# Side-chain preferences of a minibinder against a DUF5017 protein

The target was a DUF5017 domain-containing protein from Flavobacteriaceae. Its site was made up largely of loops, with a hydrophobic patch bordered by charged side chains.

Target sequence: MKNIKQIVFSTLLLTFLFTSCEDFEEVKTPNFEVGVKQSIAVGEEVEFTIENAPNFLSFYSGEFGKEYQYRDRTNIEGTVNMSFDCAQNYQNGTSRSNPGLSIQYSTDYDGSGTAAAIAASNWTDISDKFILPTNRTYEWTNSGIGDITDLAAEGQSVYIAFKILAEGKTSEGNRQGEYRFNNFVIDLSVAGKTTTLPVTDLESTEWQTVNVQGSGDANTNEWIWWSNDFFRMNGTSAYFTNEDWLITDKINLTAVLPDQAISLKSYSERLESFKHIYSEAGVYTVTFVGNNTTVYGNEEDVKELTIEVLE

Starting minibinder, 72 residues: MSSSSSSSERERRRVRRAVRKFIRSFGGNFEEAFFQGSSYVRYIAAFLFMDFEEVFEIFLEVFFEEIEKARQ

Predicted complex (target, then binder):
Amino acid sequence: MKNIKQIVFSTLLLTFLFTSCEDFEEVKTPNFEVGVKQSIAVGEEVEFTIENAPNFLSFYSGEFGKEYQYRDRTNIEGTVNMSFDCAQNYQNGTSRSNPGLSIQYSTDYDGSGTAAAIAASNWTDISDKFILPTNRTYEWTNSGIGDITDLAAEGQSVYIAFKILAEGKTSEGNRQGEYRFNNFVIDLSVAGKTTTLPVTDLESTEWQTVNVQGSGDANTNEWIWWSNDFFRMNGTSAYFTNEDWLITDKINLTAVLPDQAISLKSYSERLESFKHIYSEAGVYTVTFVGNNTTVYGNEEDVKELTIEVLE
Amino acid sequence: MSSSSSSSERERRRVRRAVRKFIRSFGGNFEEAFFQGSSYVRYIAAFLFMDFEEVFEIFLEVFFEEIEKARQ
């Protein structure tokens, strides 16, 4: 054991000292083999036997999200859906004769977070895609599921905005409207499966709040997280127009996490077998990727197998 | 790094937060976090229309910050 490490270390050191020669710096291509027992049933362990495992070995099961062919895919076409909860109060009594709230999108907004940038951009009202509150009692209304798939072309970014326009009150008029939002979700659906990865994290984004009209007063309308509970635009008793925007960060409607392997290197220096369980019947293309990596480079080999998983 | 200077401080801050959450989801398994990290970086870069290299630099910064915290 000690002698082997000393020989390897000394050989590497001598190689380093004498190898201006490229022959000693080349990394060897993996020469491993993978065997598998015959077809299996759902829920049974399939055992992969591995002969001559390389320095690094990774595994793609062939299940959805685990396919080697999609290891570099970051964009996919699917159905993109948005939903949220909204509540409101005030603004012209109990009716919604002047709703004030609209849902907008733009593909040419520059993201700078200024009133001038908003005005210079083209915005399209998509409020018709959603159910908005009709009472003014702070009762939460779920928006339903708005299909936003077609807001942008592939490779084109989009911004989505909540625009609130409140006219200044007349002398004894009602207070300007208050709006509350929560549970913002954008989902991507592909091949009958809904993934939550990129589109469910919108609430961790740093959305922009912009006072386009009405500022410099202590009662200026603003978008505020209230007591860590909901996102709110307050209504005030201003005699001036308030126009306030909540704008998402830019969105890629086609972005997807590349399909991922499982790293098998954490099991041991000598990996002779690996077990996996399939939860759905089908025919799977299984891929093992072997790498030998040193300071001098990386060599890769790929082994592909087909497995039939039966009910 | 003139192309990376085009990214806003807001965008970079969002990337750091997302990357930290991703690394922490591995419960201290930094080998697995690093192994899966290149795919996650590609995803974030695609999602935000940012350069891969810029996002990967941020990933490495946060990764080593998290390792250092775990040593304490």

Arginines on the binder's first helix faced target E206 and D249, while its second helix lay across target P198 and the stretch from K250 to S263. All structures and binding outcomes described here were computed, and none was measured. Each step mutated the parent sequence, meaning the best design up to that point.

## Step 1. A46Q/F49A

Binder A46, on the second helix, touched target T74 and hydrogen-bonded through its backbone to N252. Binder F49, in the following loop, rested against target G155–S157, K250 and N252. With A46Q/F49A, predicted binding was greatly reduced, and no reliable pose emerged. Glutamine may have been too large for the space beside target T74, although the mutations were not tested separately.

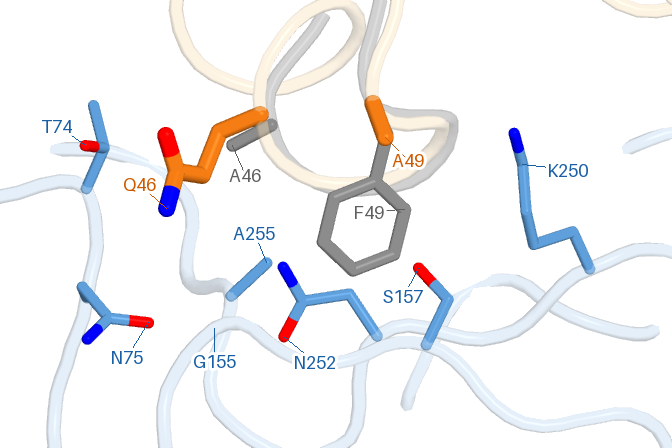
A46Q/F49A near target T74, S157, K250 and N252, with old side chains gray, new ones orange and target residues blue. Throughout, dashed lines are the polar contacts of just the one model drawn; only those that persist from model to model count as bonds in the text.

## Step 2. F35K/Y43F

On the binder's second helix, F35 lay against target S58, A261 and S263, and Y43 against target P198 and A255–L257. F35K/Y43F was expected to hurt binding. Binder K35 only grazed target F56 and S263, whereas F43 kept the tyrosine's partners, and binder E53 gained contact with target N3. Lost aromatic packing at position 35 was a plausible cause, but the tyrosine hydroxyl may also have mattered.

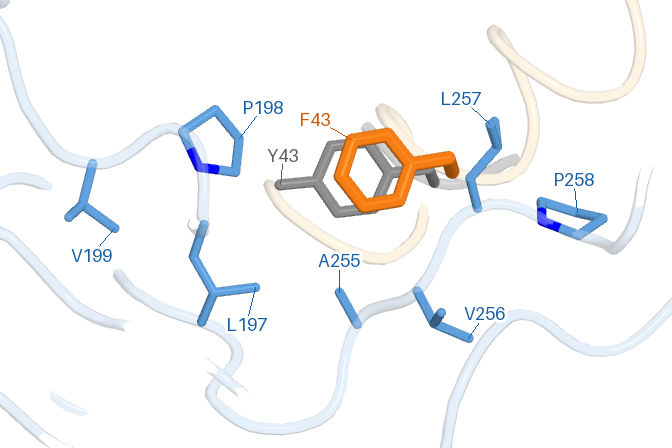
Y43F beside target P198, A255, V256 and L257.

## Step 3. F47N/F49L

This step replaced binder F47, which sat against target P198, I251, N252 and A255, and F49, beside target G155–S157, K250 and N252. Predicted binding fell sharply. Binder N47 hydrogen-bonded to the target backbone at K250 and N252, and L49 made only glancing contact. Binder A46 lost target T74, while E31 reached target F56. The new hydrogen bonds probably could not make up for removing a hydrophobic group from a largely nonpolar surface.

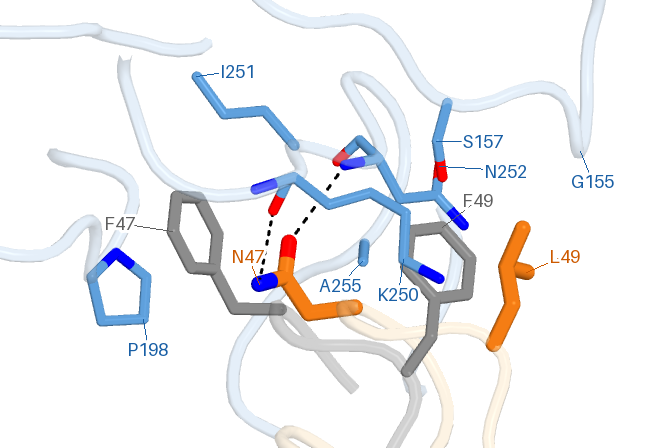
F47N/F49L near target S157, P198, K250 and N252.

## Step 4. R13Y/A46L

Binder R13, on the first helix, formed a salt bridge with target E206, and A46 adjoined target T74 and N252. R13Y/A46L was expected to hurt severely, and the binder could not be placed with confidence. Tyrosine could not supply the charge for the salt bridge. As in step 1, a larger residue at position 46 may also have crowded the target.

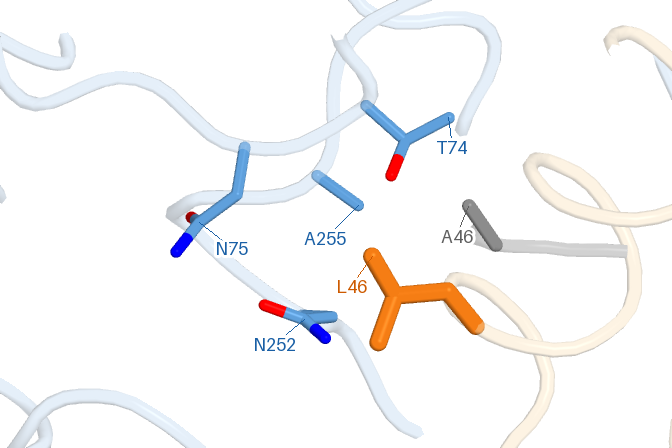
A46L beside target T74, N75, N252 and A255.

## Step 5. R10N/Y43E

Binder R10 lay along target E206 and hydrogen-bonded to its backbone, while Y43 covered target P198 and A255–L257. Introducing asparagine and glutamate, respectively, greatly reduced predicted binding. There was no dependable pose to inspect. Burying a carboxylate against the hydrophobic patch would probably have been costly, and the short asparagine may not have reached target E206.

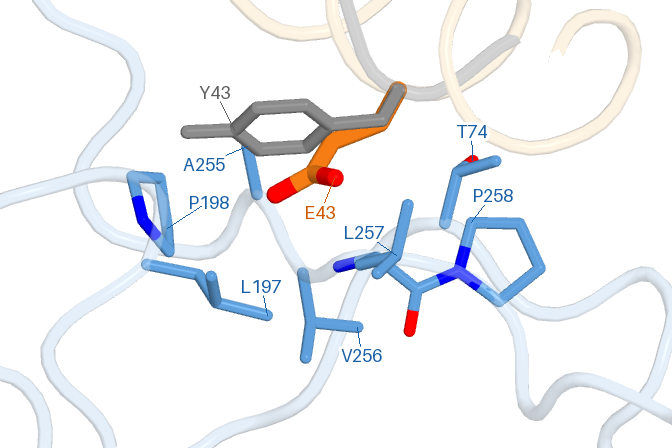
Y43E laid onto the parent's pose, near target P198 and A255–P258.

## Step 6. L48Y/F49K

At the end of the second helix, binder L48 hydrogen-bonded through its backbone to target K250, which F49 also touched along with G155–S157 and N252. Predicted binding was much reduced by L48Y/F49K, and the pose was uncertain. Repulsion between the new lysine and target K250 was one possible explanation. The starting design remained the parent sequence.

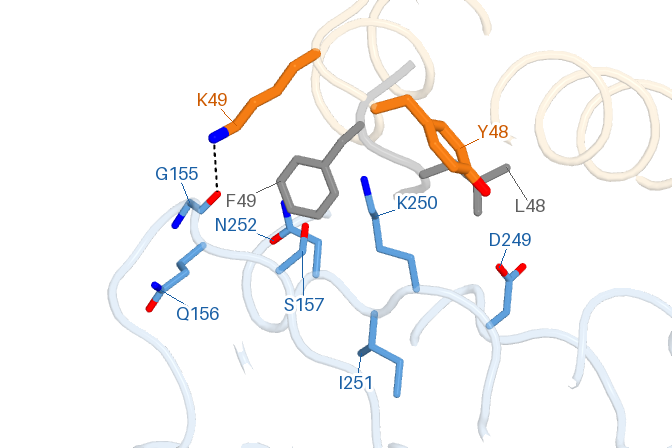
L48Y/F49K near target S157, D249, K250 and N252.

## Step 7. A18L/F47L

Binder A18, on the first helix, had no consistent contact with the target, while F47 met target P198, I251, N252 and A255. Leucine at both positions improved predicted binding, and A18L/F47L was carried forward.

Binder L18 now reached target P198. Binder L47 nestled against target L197, P198, V199 and A255 and shared a backbone hydrogen bond with N252. In addition, binder R10 gained contact with target Q208, and R14 touched target V199 and hydrogen-bonded to its backbone. Fuller packing of both helices around target P198 and V199 probably explained the gain, which could not be assigned to either leucine alone.

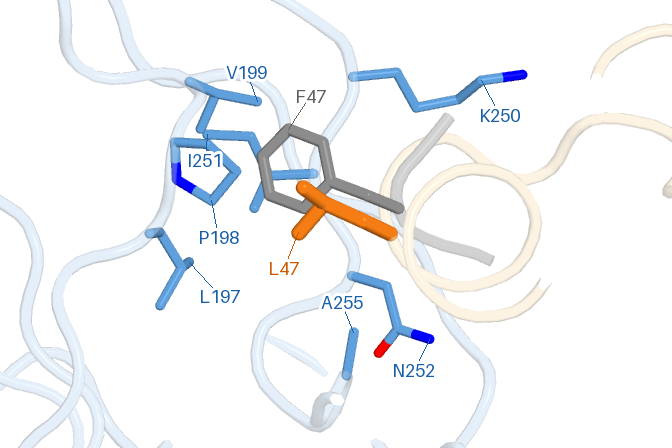
F47L among target L197, P198, V199, N252 and A255.

## Step 8. S39M/Y43F

In the new parent sequence, binder S39 touched target P258, a helical turn from where Y43 covered target P198 and A255–L257. S39M/Y43F reduced predicted binding. Binder M39 spread across target L257, P258 and Q260, and F43 retained the ring's contacts. Binder R14 exchanged a hydrogen bond to target S204 for one to the P198 backbone. These contacts did not explain the loss. Y43F was shared with step 2, which suggested a role for the hydroxyl without isolating it.

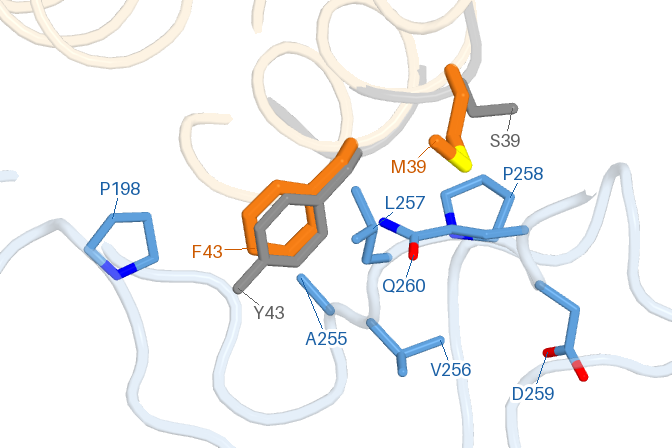
S39M/Y43F near target P198, L257, P258 and Q260.

## Step 9. L18I/Y43I

Binder L18 and Y43 both touched target P198, with the tyrosine extending over A255–L257. Changing both to isoleucine was expected to hurt greatly, and gave no trustworthy pose. Isoleucine branches close to the backbone and suits helices less well than leucine, and it probably could not cover the surface that the tyrosine ring had occupied.

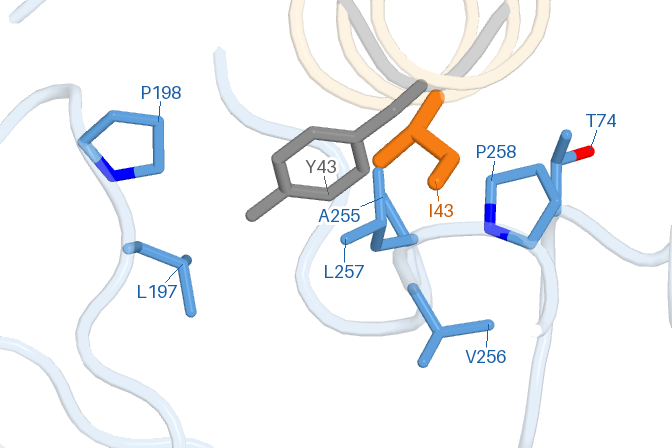
Y43I laid onto the parent's pose, beside target P198 and A255–L257.

## Step 10. F26Q/F49D

Binder F26, on the first helix, made no lasting target contact, whereas F49 lay against target G155–S157 and K250–N252. F26Q/F49D was expected to help, and this variant became the parent sequence.

Binder D49 gave up most of the ring's packing but stayed against target K250 and formed a salt bridge with it. Binder Q26 still had no stable partner on the target. Charge pairing was the likeliest benefit, consistent with the opposite result for the lysine variant in step 6. An indirect contribution from F26Q could not be excluded.

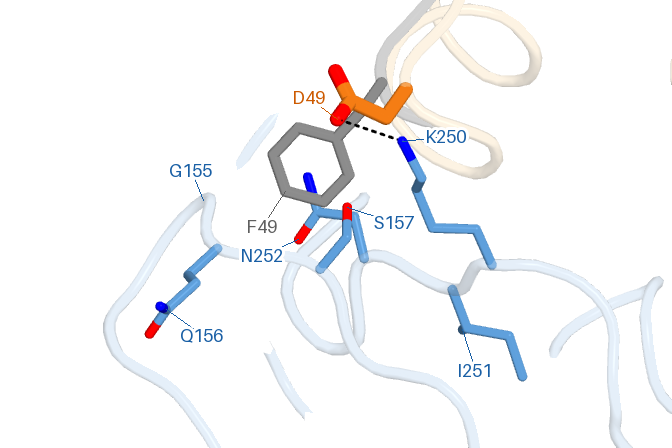
F49D beside target G155–S157 and K250–N252.

## Step 11. L18F/Y43H

Phenylalanine replaced binder L18, next to target P198, and histidine replaced Y43, over target P198 and A255–L257. A large reduction in predicted binding followed. Binder F18 reached target P198, V199 and T205. Binder H43 kept target A255–L257 and hydrogen-bonded to the L257 backbone but lost P198, and binder R13 no longer packed against target E206. The smaller, more polar histidine may have covered the patch poorly, or the bulkier F18 may have disturbed the fit.

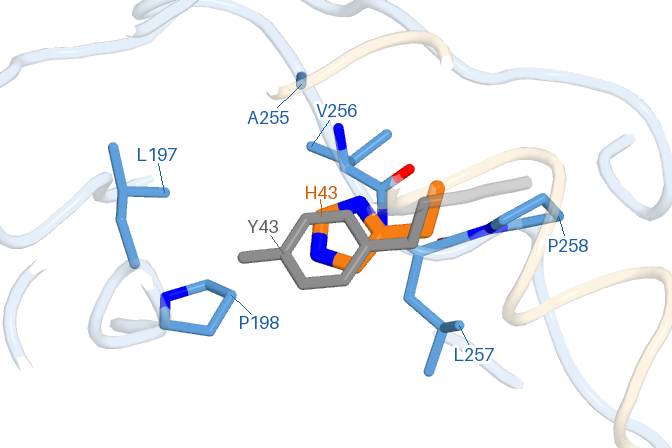
Y43H near target P198, A255, V256 and L257.

## Step 12. Q36L/D49H

Binder Q36, on the second helix, hydrogen-bonded to target Q260 and the A261 backbone, and D49 paired with target K250. Q36L/D49H left predicted binding essentially unchanged, so the parent sequence was kept. Binder L36 and H49 still touched target Q260 and K250, respectively, without the former polar bonds, and binder S39 gained a hydrogen bond to Q260. Either the lost bonds were worth little or the new interactions offset them. The salt bridge may therefore have been only part of the gain in step 10.

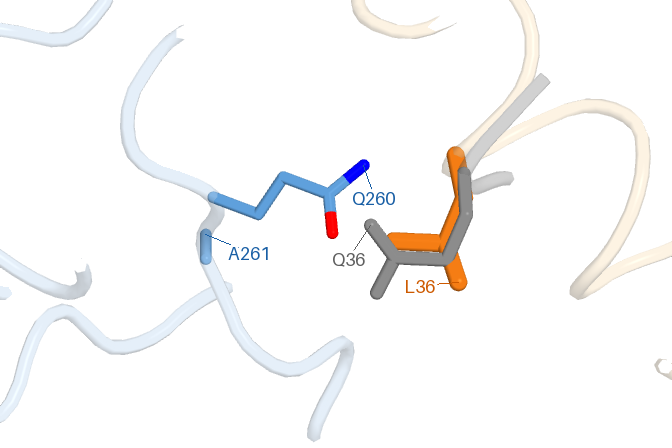
Q36L beside target Q260 and A261.

## Step 13. Y40H/L47A

On the second helix, binder Y40 only brushed target L257, while L47 was seated against target L197–V199 and A255. Predicted binding dropped steeply with Y40H/L47A, and the binder shifted. Its H40 settled against target L257, but A47 made only faint contacts. Binder L18 moved from target P198 to S204, and R17 hydrogen-bonded to the backbone of target E203. Binder R13 and F35 lost their packing against target E206 and A261, respectively. Alanine was probably too small to anchor the helix.

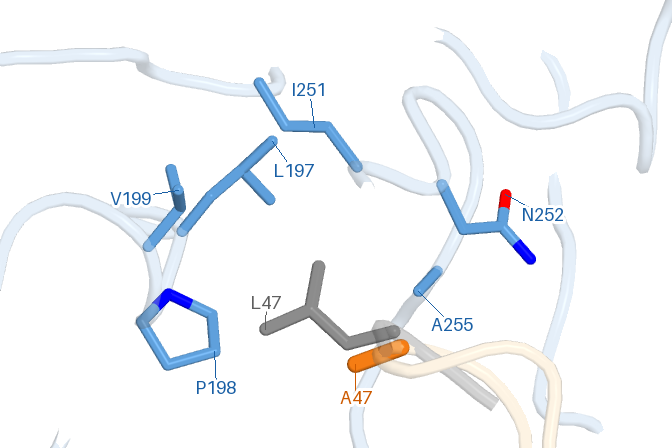
L47A among target L197, P198, V199 and A255.

## Step 14. R14L/L48Y

Binder R14 formed a salt bridge with target D249, touched V199 and T205, and hydrogen-bonded to the backbone at P198, V199 and S204. Binder L48 lightly contacted target V199, D249 and K250. R14L/L48Y was expected to make little difference and was not retained. Binder L14 touched target T205 and D249, Y48 lay against target V199 and D249, and binder L18 lost target P198. The tyrosine's added packing may have compensated for the arginine, or the arginine's polar bonds may have mattered less than they appeared to.

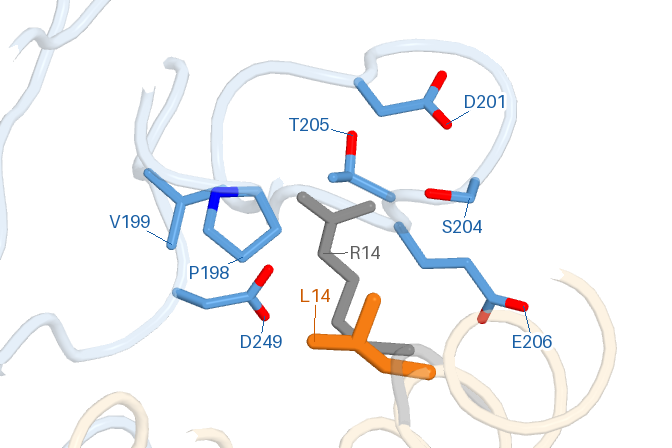
R14L near target P198, V199, S204, T205 and D249.

## The final design and what the predictions favored

The best design came from step 10 and carried A18L/F26Q/F47L/F49D. Its interface was modelled with confidence, and its predicted binding was greatly improved over the start.

Final sequence: MSSSSSSSERERRRVRRLVRKFIRSQGGNFEEAFFQGSSYVRYIAALLDMDFEEVFEIFLEVFFEEIEKARQ

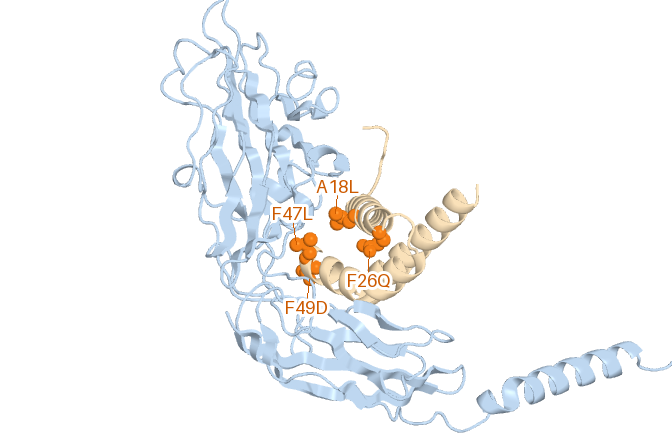
The final complex, with the target pale blue, the binder pale orange and the side chains that differ from the start as orange spheres.

The predictions favored a hydrophobic center over target L197–V199 and A255–L257, supplied by tyrosine at binder position 43 and leucines at 18 and 47. Binder F35 extended this surface to target S58 and A261–S263, while small residues at binder positions 39 and 46 fitted beside target P258 and T74. At the edges, the best design offered complementary charges: binder R13 and R17 for target E206, R14 for target D249, R42 for target D72, and D49 for target K250. Binder positions 14, 36, 48 and 49 tolerated some change, while 17 and 42 were never varied.

The predictions disfavored variants with a small or polar residue at binder position 47, a larger one at 39 or 46, lysine at 35 or 49, or loss of R10 or R13. The same held for every tested replacement of Y43, even phenylalanine. Because all mutations came in pairs, these preferences remained inferences, with the broadest support for keeping the hydrophobic patch around target P198 well covered.